# Mutating a nanobody against a PhoP family regulator

The target is a PhoP family transcriptional regulator from Nocardioides, possibly just one domain of it. All structures and outcomes here are computed predictions, and none comes from an assay.

Target sequence: MLKVQDVRLDPHERKVWRGDREIRLSRKEFDLLHALMARAGLVVTRAELMEDVWDTTFWTSSKTIDVHLGWLRRKLDDDPRKPRLITTLRGHGLRFETSAETT

Starting nanobody (VHH): QVQLQESGGGLVQAGGSLRLSCAASGSISSIIEEDWDRQAPGKQRELVATIISGVYTPYADSVKGRFTISRDNAKNTVYLQMNSLKPEDTAVYYCNADIEDRGGDSSDYWGQGTQVTVSS

Modelled complex:
Amino acid sequence: MLKVQDVRLDPHERKVWRGDREIRLSRKEFDLLHALMARAGLVVTRAELMEDVWDTTFWTSSKTIDVHLGWLRRKLDDDPRKPRLITTLRGHGLRFETSAETT
Amino acid sequence: QVQLQESGGGLVQAGGSLRLSCAASGSISSIIEEDWDRQAPGKQRELVATIISGVYTPYADSVKGRFTISRDNAKNTVYLQMNSLKPEDTAVYYCNADIEDRGGDSSDYWGQGTQVTVSS
Repeated sequence: MLKVQDVRLDPHERKVWRGDREIRLSRKEFDLLHALMARAGLVVTRAELMEDVWDTTFWTSSKTIDVHLGWLRRKLDDDPRKPRLITTLRGHGLRFETSAETT
Repeated sequence: QVQLQESGGGLVQAGGSLRLSCAASGSISSIIEEDWDRQAPGKQRELVATIISGVYTPYADSVKGRFTISRDNAKNTVYLQMNSLKPEDTAVYYCNADIEDRGGDSSDYWGQGTQVTVSS
């Protein structure tokens, strides 16, 4: 069981909660969230995410990350303009924040 | 509801080719991403190929250069062209799709699988 802020993720049951509410995720949304939460507070590069979630070390675009991140943020109620959970660091990667005081 | 149906599997000699199809039907607002996975006997299911928006197509390292994923948007059908087949490609192949339903929610759907057997 991973827990960061009010998000809980069970990797065995493949279940996710925001506070008391269970969140239903697709396979890619779950795997993306899991990869980020397992390394909460650290920048996870797009190369690491492509390998961890899409099982590839050779790719010409990581746009699939952004597509699934958009859905993940919507389902987690995380505002992409002022995110409290997942921050995009352009040119570097993504970070699951350990505190809601980020921007 | 959304249904996915694979077809095109079978028995082929090593070095041969097959084309798999996965047709999507039902209440589809849009298809977000489509994948082919495979599972060999006694092994874990593995991701083989992904297509998103018909443009970006990452492949697993084990099939790169031999397999091609493509899509017919009018038919909501994705294809996996498998060339230069090897005995280690023997598996049940599954399609998976991330689909936005008409209620505005995303969900993933799986087909029942199609058997590919490559003989030496």

Residues are numbered sequentially along each chain, not by an antibody scheme.

The starting design lies across a largely helical face of the target. Binder Glu33 and Asp35 in CDR1, with framework Asp37, form salt bridges to target Arg27 and Lys28. CDR2 covers the region around target Trp54 and Thr64, while the framework meets the loop at target Thr57 and Phe58. CDR3 reaches target His68, Trp71 and Lys75. Each mutant is made from and compared with the best design so far, called the template.

## 1. D98E and G104W

This pair of CDR3 mutations is predicted to be helpful. Binder Asp98 packs against target His68, whereas the longer Glu98 hydrogen-bonds to both His68 and Ser26, at the price of approaching the like-charged target Glu29. Binder Glu33 gives up its own bond to His68. Trp104, like the glycine before it, only grazes target Trp71. The added reach at 98 may explain the gain, but neither mutation is isolated. Both enter the template.

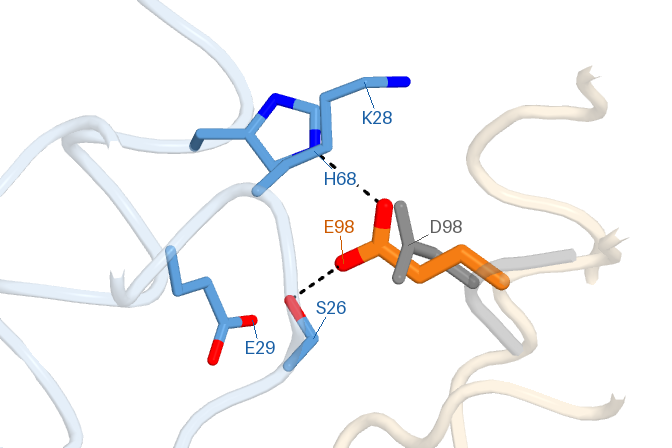
D98E near target Ser26, Glu29 and His68, with the old side chain gray, the new one orange and target residues blue. The close-ups each come from a single predicted structure, whose polar contacts are dashed; the description keeps to bonds found in a majority of the models.

## 2. E33R and Y59F

The mutant is far inferior by the score, and no reliable pose emerges. In the template, CDR1 Glu33 pairs with target Lys28 and hydrogen-bonds to target Trp54 and Thr64. Arginine would put a positive charge beside that lysine. CDR2 Tyr59 binds target Thr56 through its backbone, which phenylalanine shares, so the charge reversal is the likelier cause.

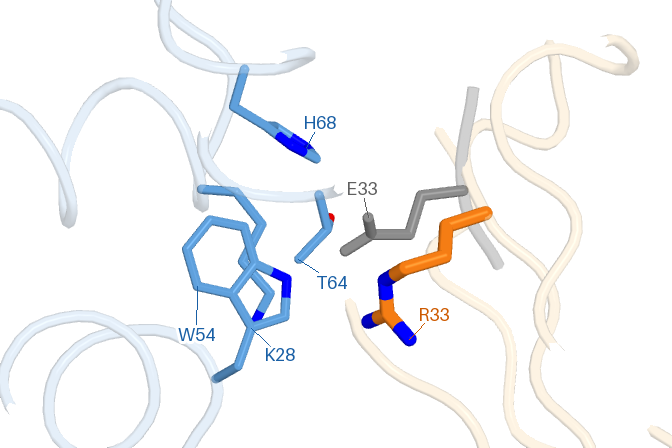
E33R with target Lys28, Trp54, Thr64 and His68.

## 3. S106Y

Predicted affinity falls steeply, leaving no trustworthy complex. CDR3 Ser106 hydrogen-bonds to target Glu29 and Lys75 while resting against target Trp71. Tyrosine also has a hydroxyl, but carries it beyond a bulky ring that probably cannot fit this space.

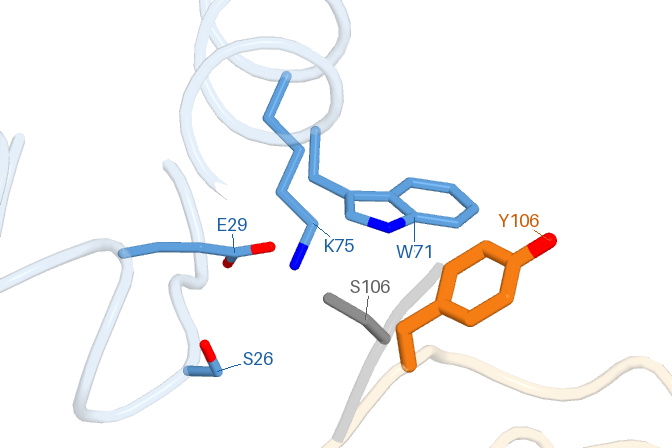
S106Y with target Glu29, Trp71 and Lys75.

## 4. Y56N and W104R

This mutant is predicted to bind more tightly. In CDR2, Tyr56 packs against target Ser61, and its replacement Asn56 hydrogen-bonds to target Thr60 instead. CDR3 Arg104 merely brushes target Trp71 and Arg74, making scarcely more contact than the tryptophan. A small amide may suit the hydroxyl-rich stretch facing position 56, though the credit cannot be divided. The template now carries Asn56, Glu98 and Arg104.

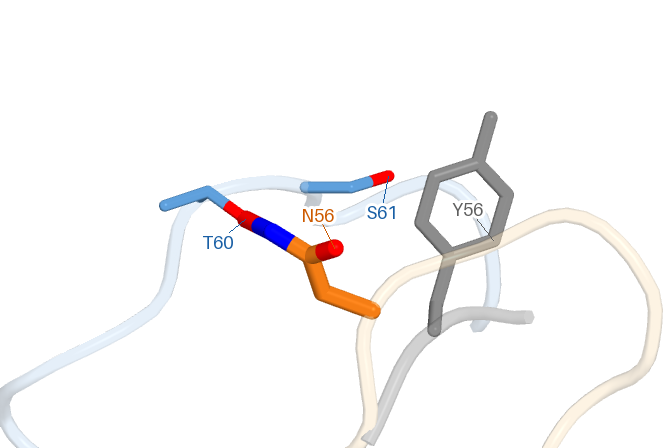
Y56N beside target Thr60 and Ser61.

## 5. I32L and N56Y

Together these mutations are predicted to be very harmful, and the binder finds no convincing placement. CDR1 Ile32 packs on target Trp71, and Asn56 supplies the bond to target Thr60. Earlier designs dock with Tyr56, which casts suspicion on the different branching of Leu32, without proving it responsible.

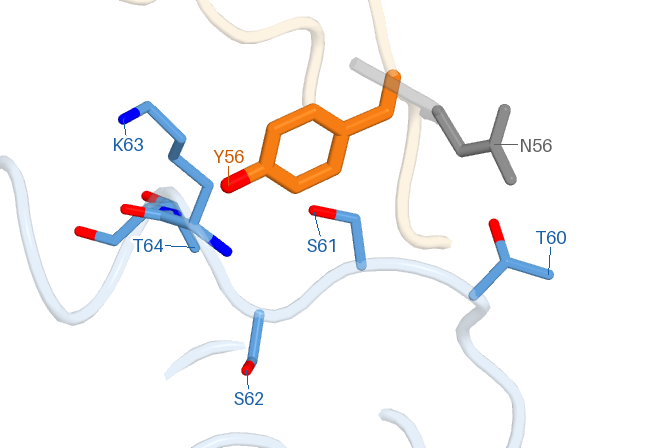
N56Y laid onto the earlier design's pose, near target Thr60, Ser61 and Thr64.

## 6. N56E and S106Y

The score ranks this mutant far below the template, with no dependable pose. It replaces both the binder's link to target Thr60 and the serine that bridges target Glu29 and Lys75. S106Y is similarly damaging alone in mutant 3, so little can be learned about Glu56.

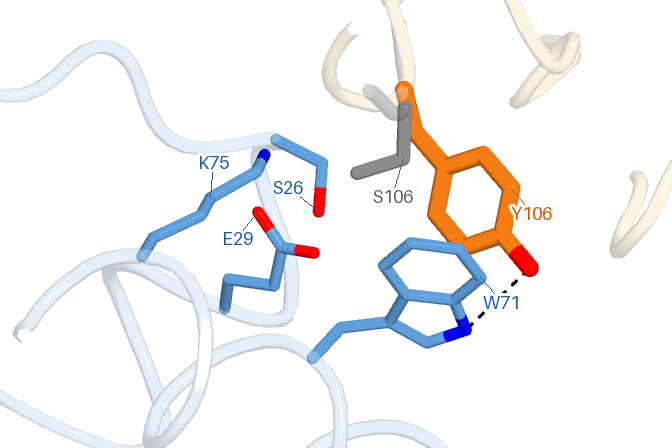
S106Y amid target Ser26, Glu29, Trp71 and Lys75.

## 7. Y59F and E98Y

Predicted affinity is about unchanged. Binder Phe59 keeps the backbone bond to target Thr56. Tyr98 trades the glutamate's bonds to target Ser26 and His68 for one to target Glu29, removes the like-charge pairing, and packs more broadly, reaching target Val67. Meanwhile binder Ile32 loses target Trp71, and binder Glu33 swaps its bond to target Trp54 for one to His68. Gains and losses seem to cancel, and the template stands.

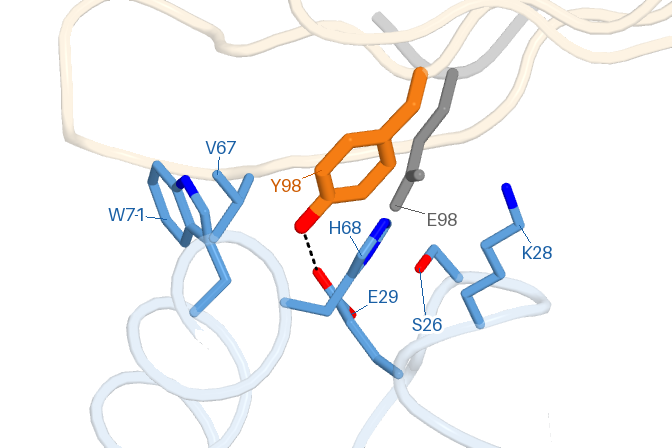
E98Y with target Ser26, Glu29, Val67 and His68.

## 8. T50W and S106Q

Weaker binding is predicted for this pair. CDR2 Trp50 retains the threonine's packing on target Trp54 and adds target Thr56. Gln106, however, holds none of the serine's contacts steadily. Nearby, binder Gly103 loses its backbone bond to target Arg74, and binder Asp105 its salt bridge to target Lys75. The longer side chain at 106 may dislodge CDR3, though Trp50 could contribute.

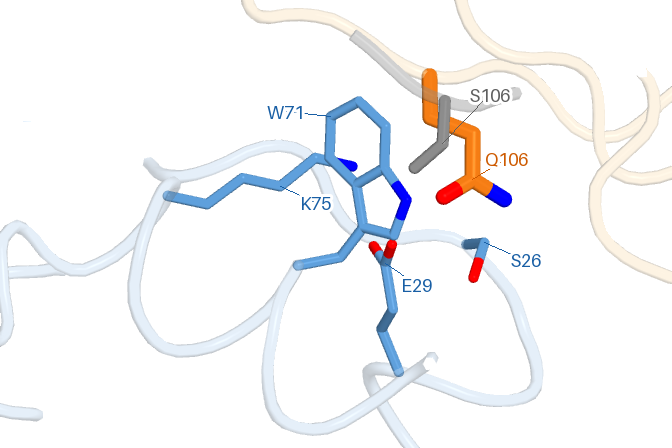
S106Q near target Glu29, Trp71 and Lys75.

## 9. I52K and D105N

This mutant is much inferior by the score and has no credible docked structure. CDR2 Ile52 packs on target Thr64, and CDR3 Asp105 forms salt bridges with target Arg24 and Lys75. The mutations put a charge at a packing position and neutralize a well-paired acid. Either could account for the result.

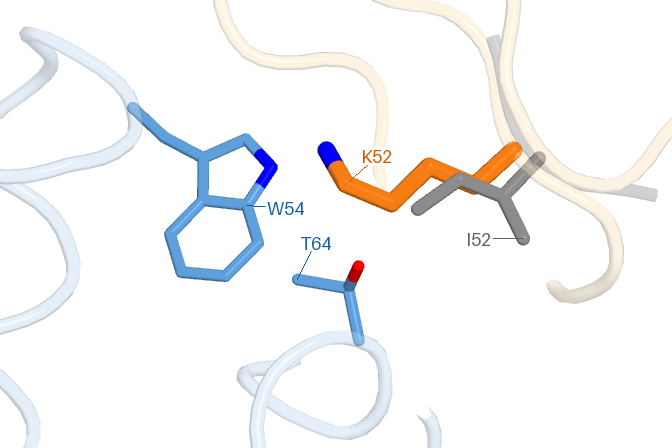
I52K with target Trp54 and Thr64.

## 10. E33D and S107A

Predicted affinity drops sharply, and the pose becomes uncertain. Binder Asp33 keeps its charge but may be too short to reach target Lys28, Trp54 and Thr64 together. In CDR3, Ala107 lacks the hydroxyl with which serine can bond to target Arg24. The two effects cannot be separated.

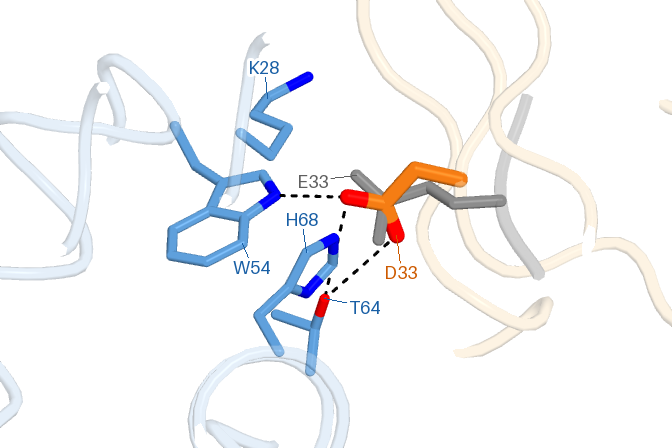
E33D facing target Lys28, Trp54 and Thr64.

## 11. D105L

On its own, this mutation is predicted to be severely harmful, with no well-defined complex. Leucine is close to aspartate in size but cannot form the salt bridges to target Arg24 and Lys75. This basic patch appears to need the binder's negative charge, which could also explain mutant 9.

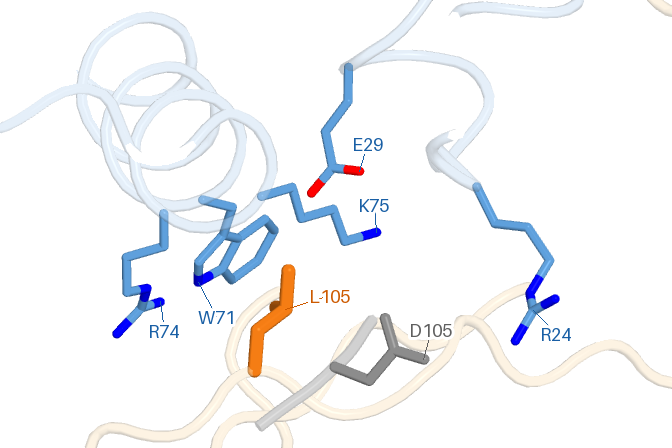
D105L near target Arg24, Arg74 and Lys75.

## 12. N56F and S107P

The mutant is predicted to bind far more weakly and does not settle into a reliable pose. Binder Phe56 cannot make the asparagine's bond to target Thr60. Pro107 removes the hydroxyl available to target Arg24 and constrains the CDR3 backbone. Since an aromatic residue at 56 docks in earlier designs, proline is the stronger suspect.

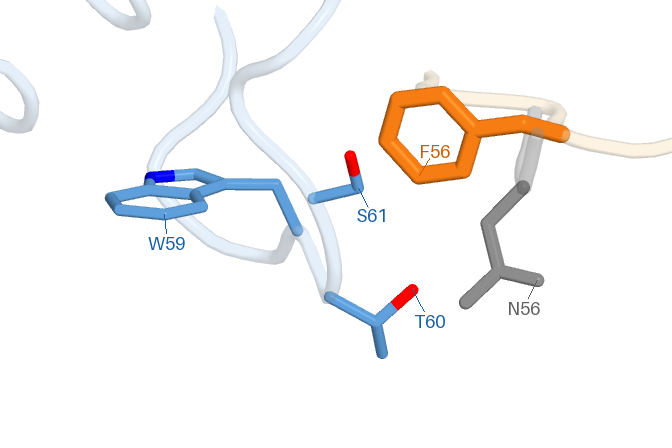
N56F beside target Trp59, Thr60 and Ser61.

## 13. I52Q and S107L

By the score this pair is greatly inferior, and the binder docks differently. Gln52 leaves target Thr64 for target Glu29, Trp71 and Lys75, the site that binder Ser106 occupies in the template. Leu107 loses the bond to target Arg24 and only skims Arg27. The new contacts reflect a displaced binder and say little about glutamine in the original pose. Every replacement of Ser107 has fared badly, but always with a second mutation.

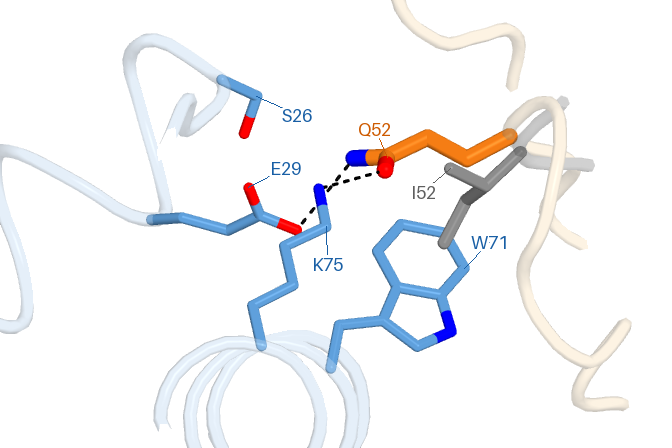
I52Q with the old binder laid onto the new pose, near target Glu29, Trp71 and Lys75.

## 14. D35Q and N56M

Predicted affinity falls. CDR1 Asp35 forms salt bridges with both target Arg27 and Lys28, whereas neutral Gln35 manages only a hydrogen bond to Lys28. Binder Met56 gives up target Thr60 and hardly meets Ser61. Both positions lose polar interactions, so both may share the cost.

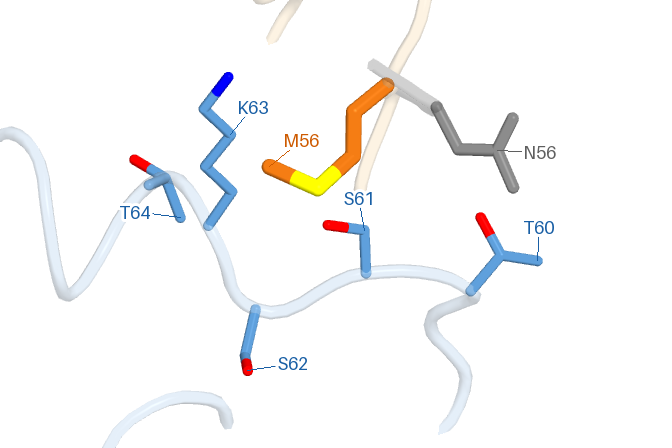
N56M near target Thr60, Ser61 and Thr64.

## 15. P58I

This single CDR2 mutation is predicted to bind much more tightly. Binder Pro58 rests on target Met50, while Ile58 packs against target Trp54 and Thr56. Framework Asp61 gains contact with target Phe58, although binder Ile52 lets go of target Thr64. The branched hydrophobic side chain probably fits the tryptophan better, and removing proline may let the backbone settle against the target loop. Ile58 joins the template.

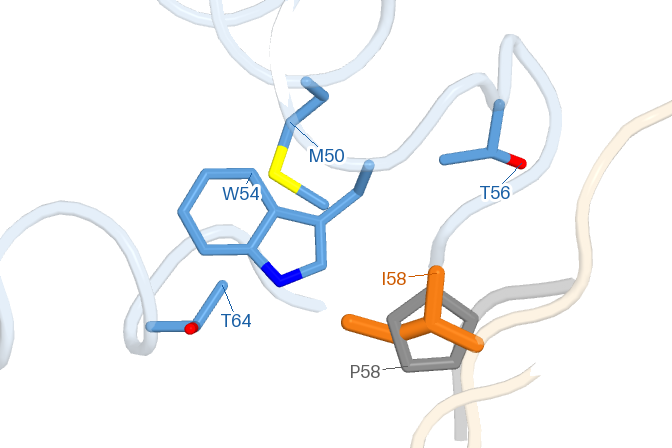
P58I with target Met50, Trp54 and Thr56.

## 16. D35E

The mutation is predicted to be very harmful. Binder Glu35 keeps both salt bridges to target Arg27 and Lys28, but its neighbor Glu33 loses its salt bridge to Lys28 and its packing on target His68. Binder Asp61 also leaves target Phe58. New packing by binder Thr50 and Ile52 evidently does not compensate. One extra methylene seems enough to upset the charge network, so length matters here as well as charge.

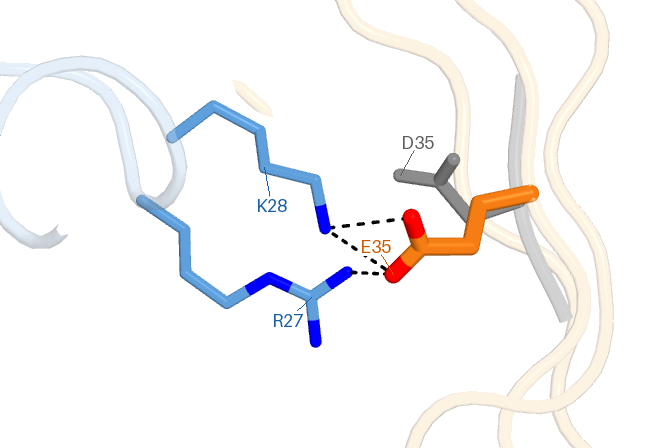
D35E facing target Arg27 and Lys28.

## 17. Y59M

This change is predicted to be harmless, though no gain. Binder Met59 makes the same backbone hydrogen bond to target Thr56 as tyrosine, suggesting that the ring contributes little. The template keeps Tyr59.

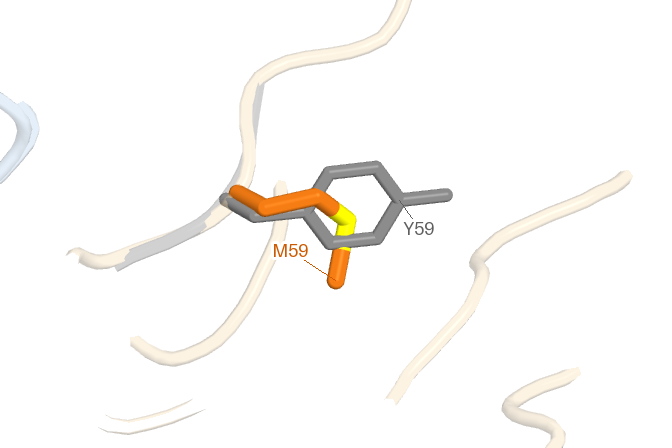
Y59M, with no target residue close enough to be drawn.

## 18. E98N

The mutant is level with the template by the score. Binder Asn98 only grazes target Ser26 and His68, losing both hydrogen bonds, but it also removes the negative charge near target Glu29. Binder Glu33 picks up the bond to His68, and binder Leu47 and Thr50 add packing. These offsets may be why position 98 is forgiving. Glu98 stays.

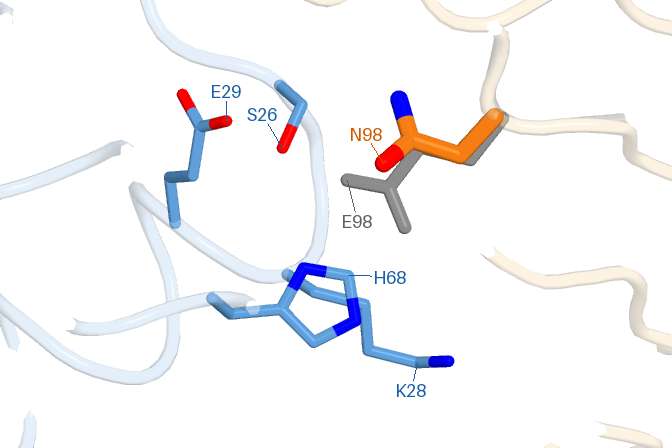
E98N with target Ser26, Glu29 and His68.

## 19. Y59W

Tryptophan here is predicted to weaken binding. Binder Trp59 preserves the backbone bond to target Thr56 and adds packing on target Phe58, while binder Glu33, Thr50 and Ile52 also gain contacts. The contacts do not explain the decline, and the mutation is not kept.

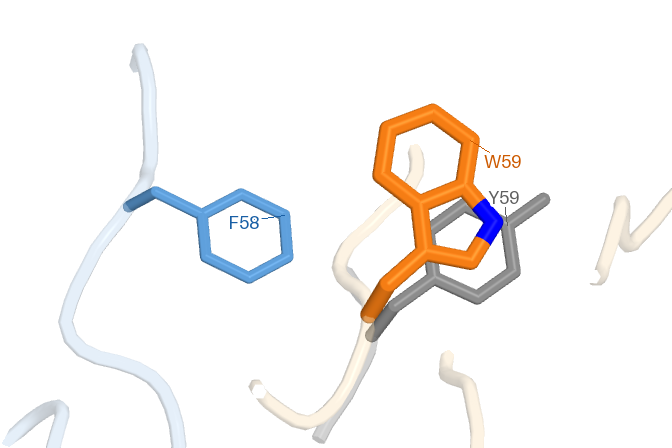
Y59W beside target Phe58.

## The best design

Mutant 15 is best overall, far superior to the start by the score and with a confidently predicted interface. It differs from the starting design by Y56N, P58I, D98E and G104R.

Final sequence: QVQLQESGGGLVQAGGSLRLSCAASGSISSIIEEDWDRQAPGKQRELVATIISGVNTIYADSVKGRFTISRDNAKNTVYLQMNSLKPEDTAVYYCNAEIEDRGRDSSDYWGQGTQVTVSS

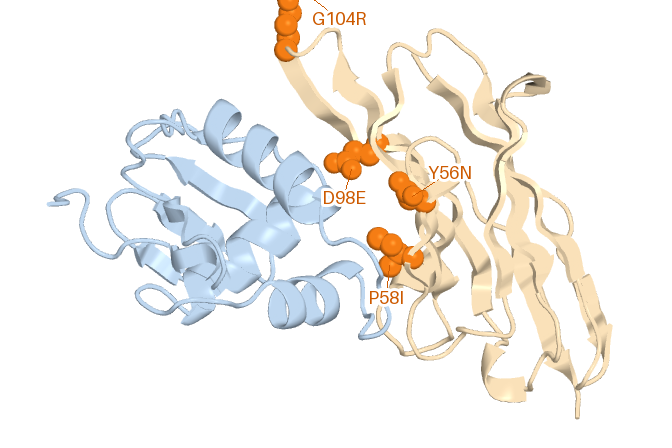
The final complex, with the target pale blue, the binder pale orange and side chains that differ from the start as orange spheres.

## What this target wants

The predictions favor acidic binder residues of the right length opposite the target's basic patches: Glu33 and Asp35 at target Arg27 and Lys28, and Asp105 at target Lys75. They favor a small serine at binder position 106, among target Glu29, Trp71 and Lys75. Hydrophobic packing by Ile58 on target Trp54 and Thr56 gives the clearest single improvement.

Keeping binder Ile32, Ile52 and Ser107 and choosing Asn56 also looks sensible, though the evidence comes only from paired mutations. Framework Asp37, Asp61 and Trp110 contact the target but are untested. Binder position 98 accepts glutamate, asparagine or tyrosine, position 59 accepts tyrosine, phenylalanine or methionine, and the side chain at 104 makes little contact.

The predictions argue against lengthening Asp35, making position 105 hydrophobic, enlarging Ser106 or placing tryptophan at 59, and probably against reversing or shortening the charged side chain at 33.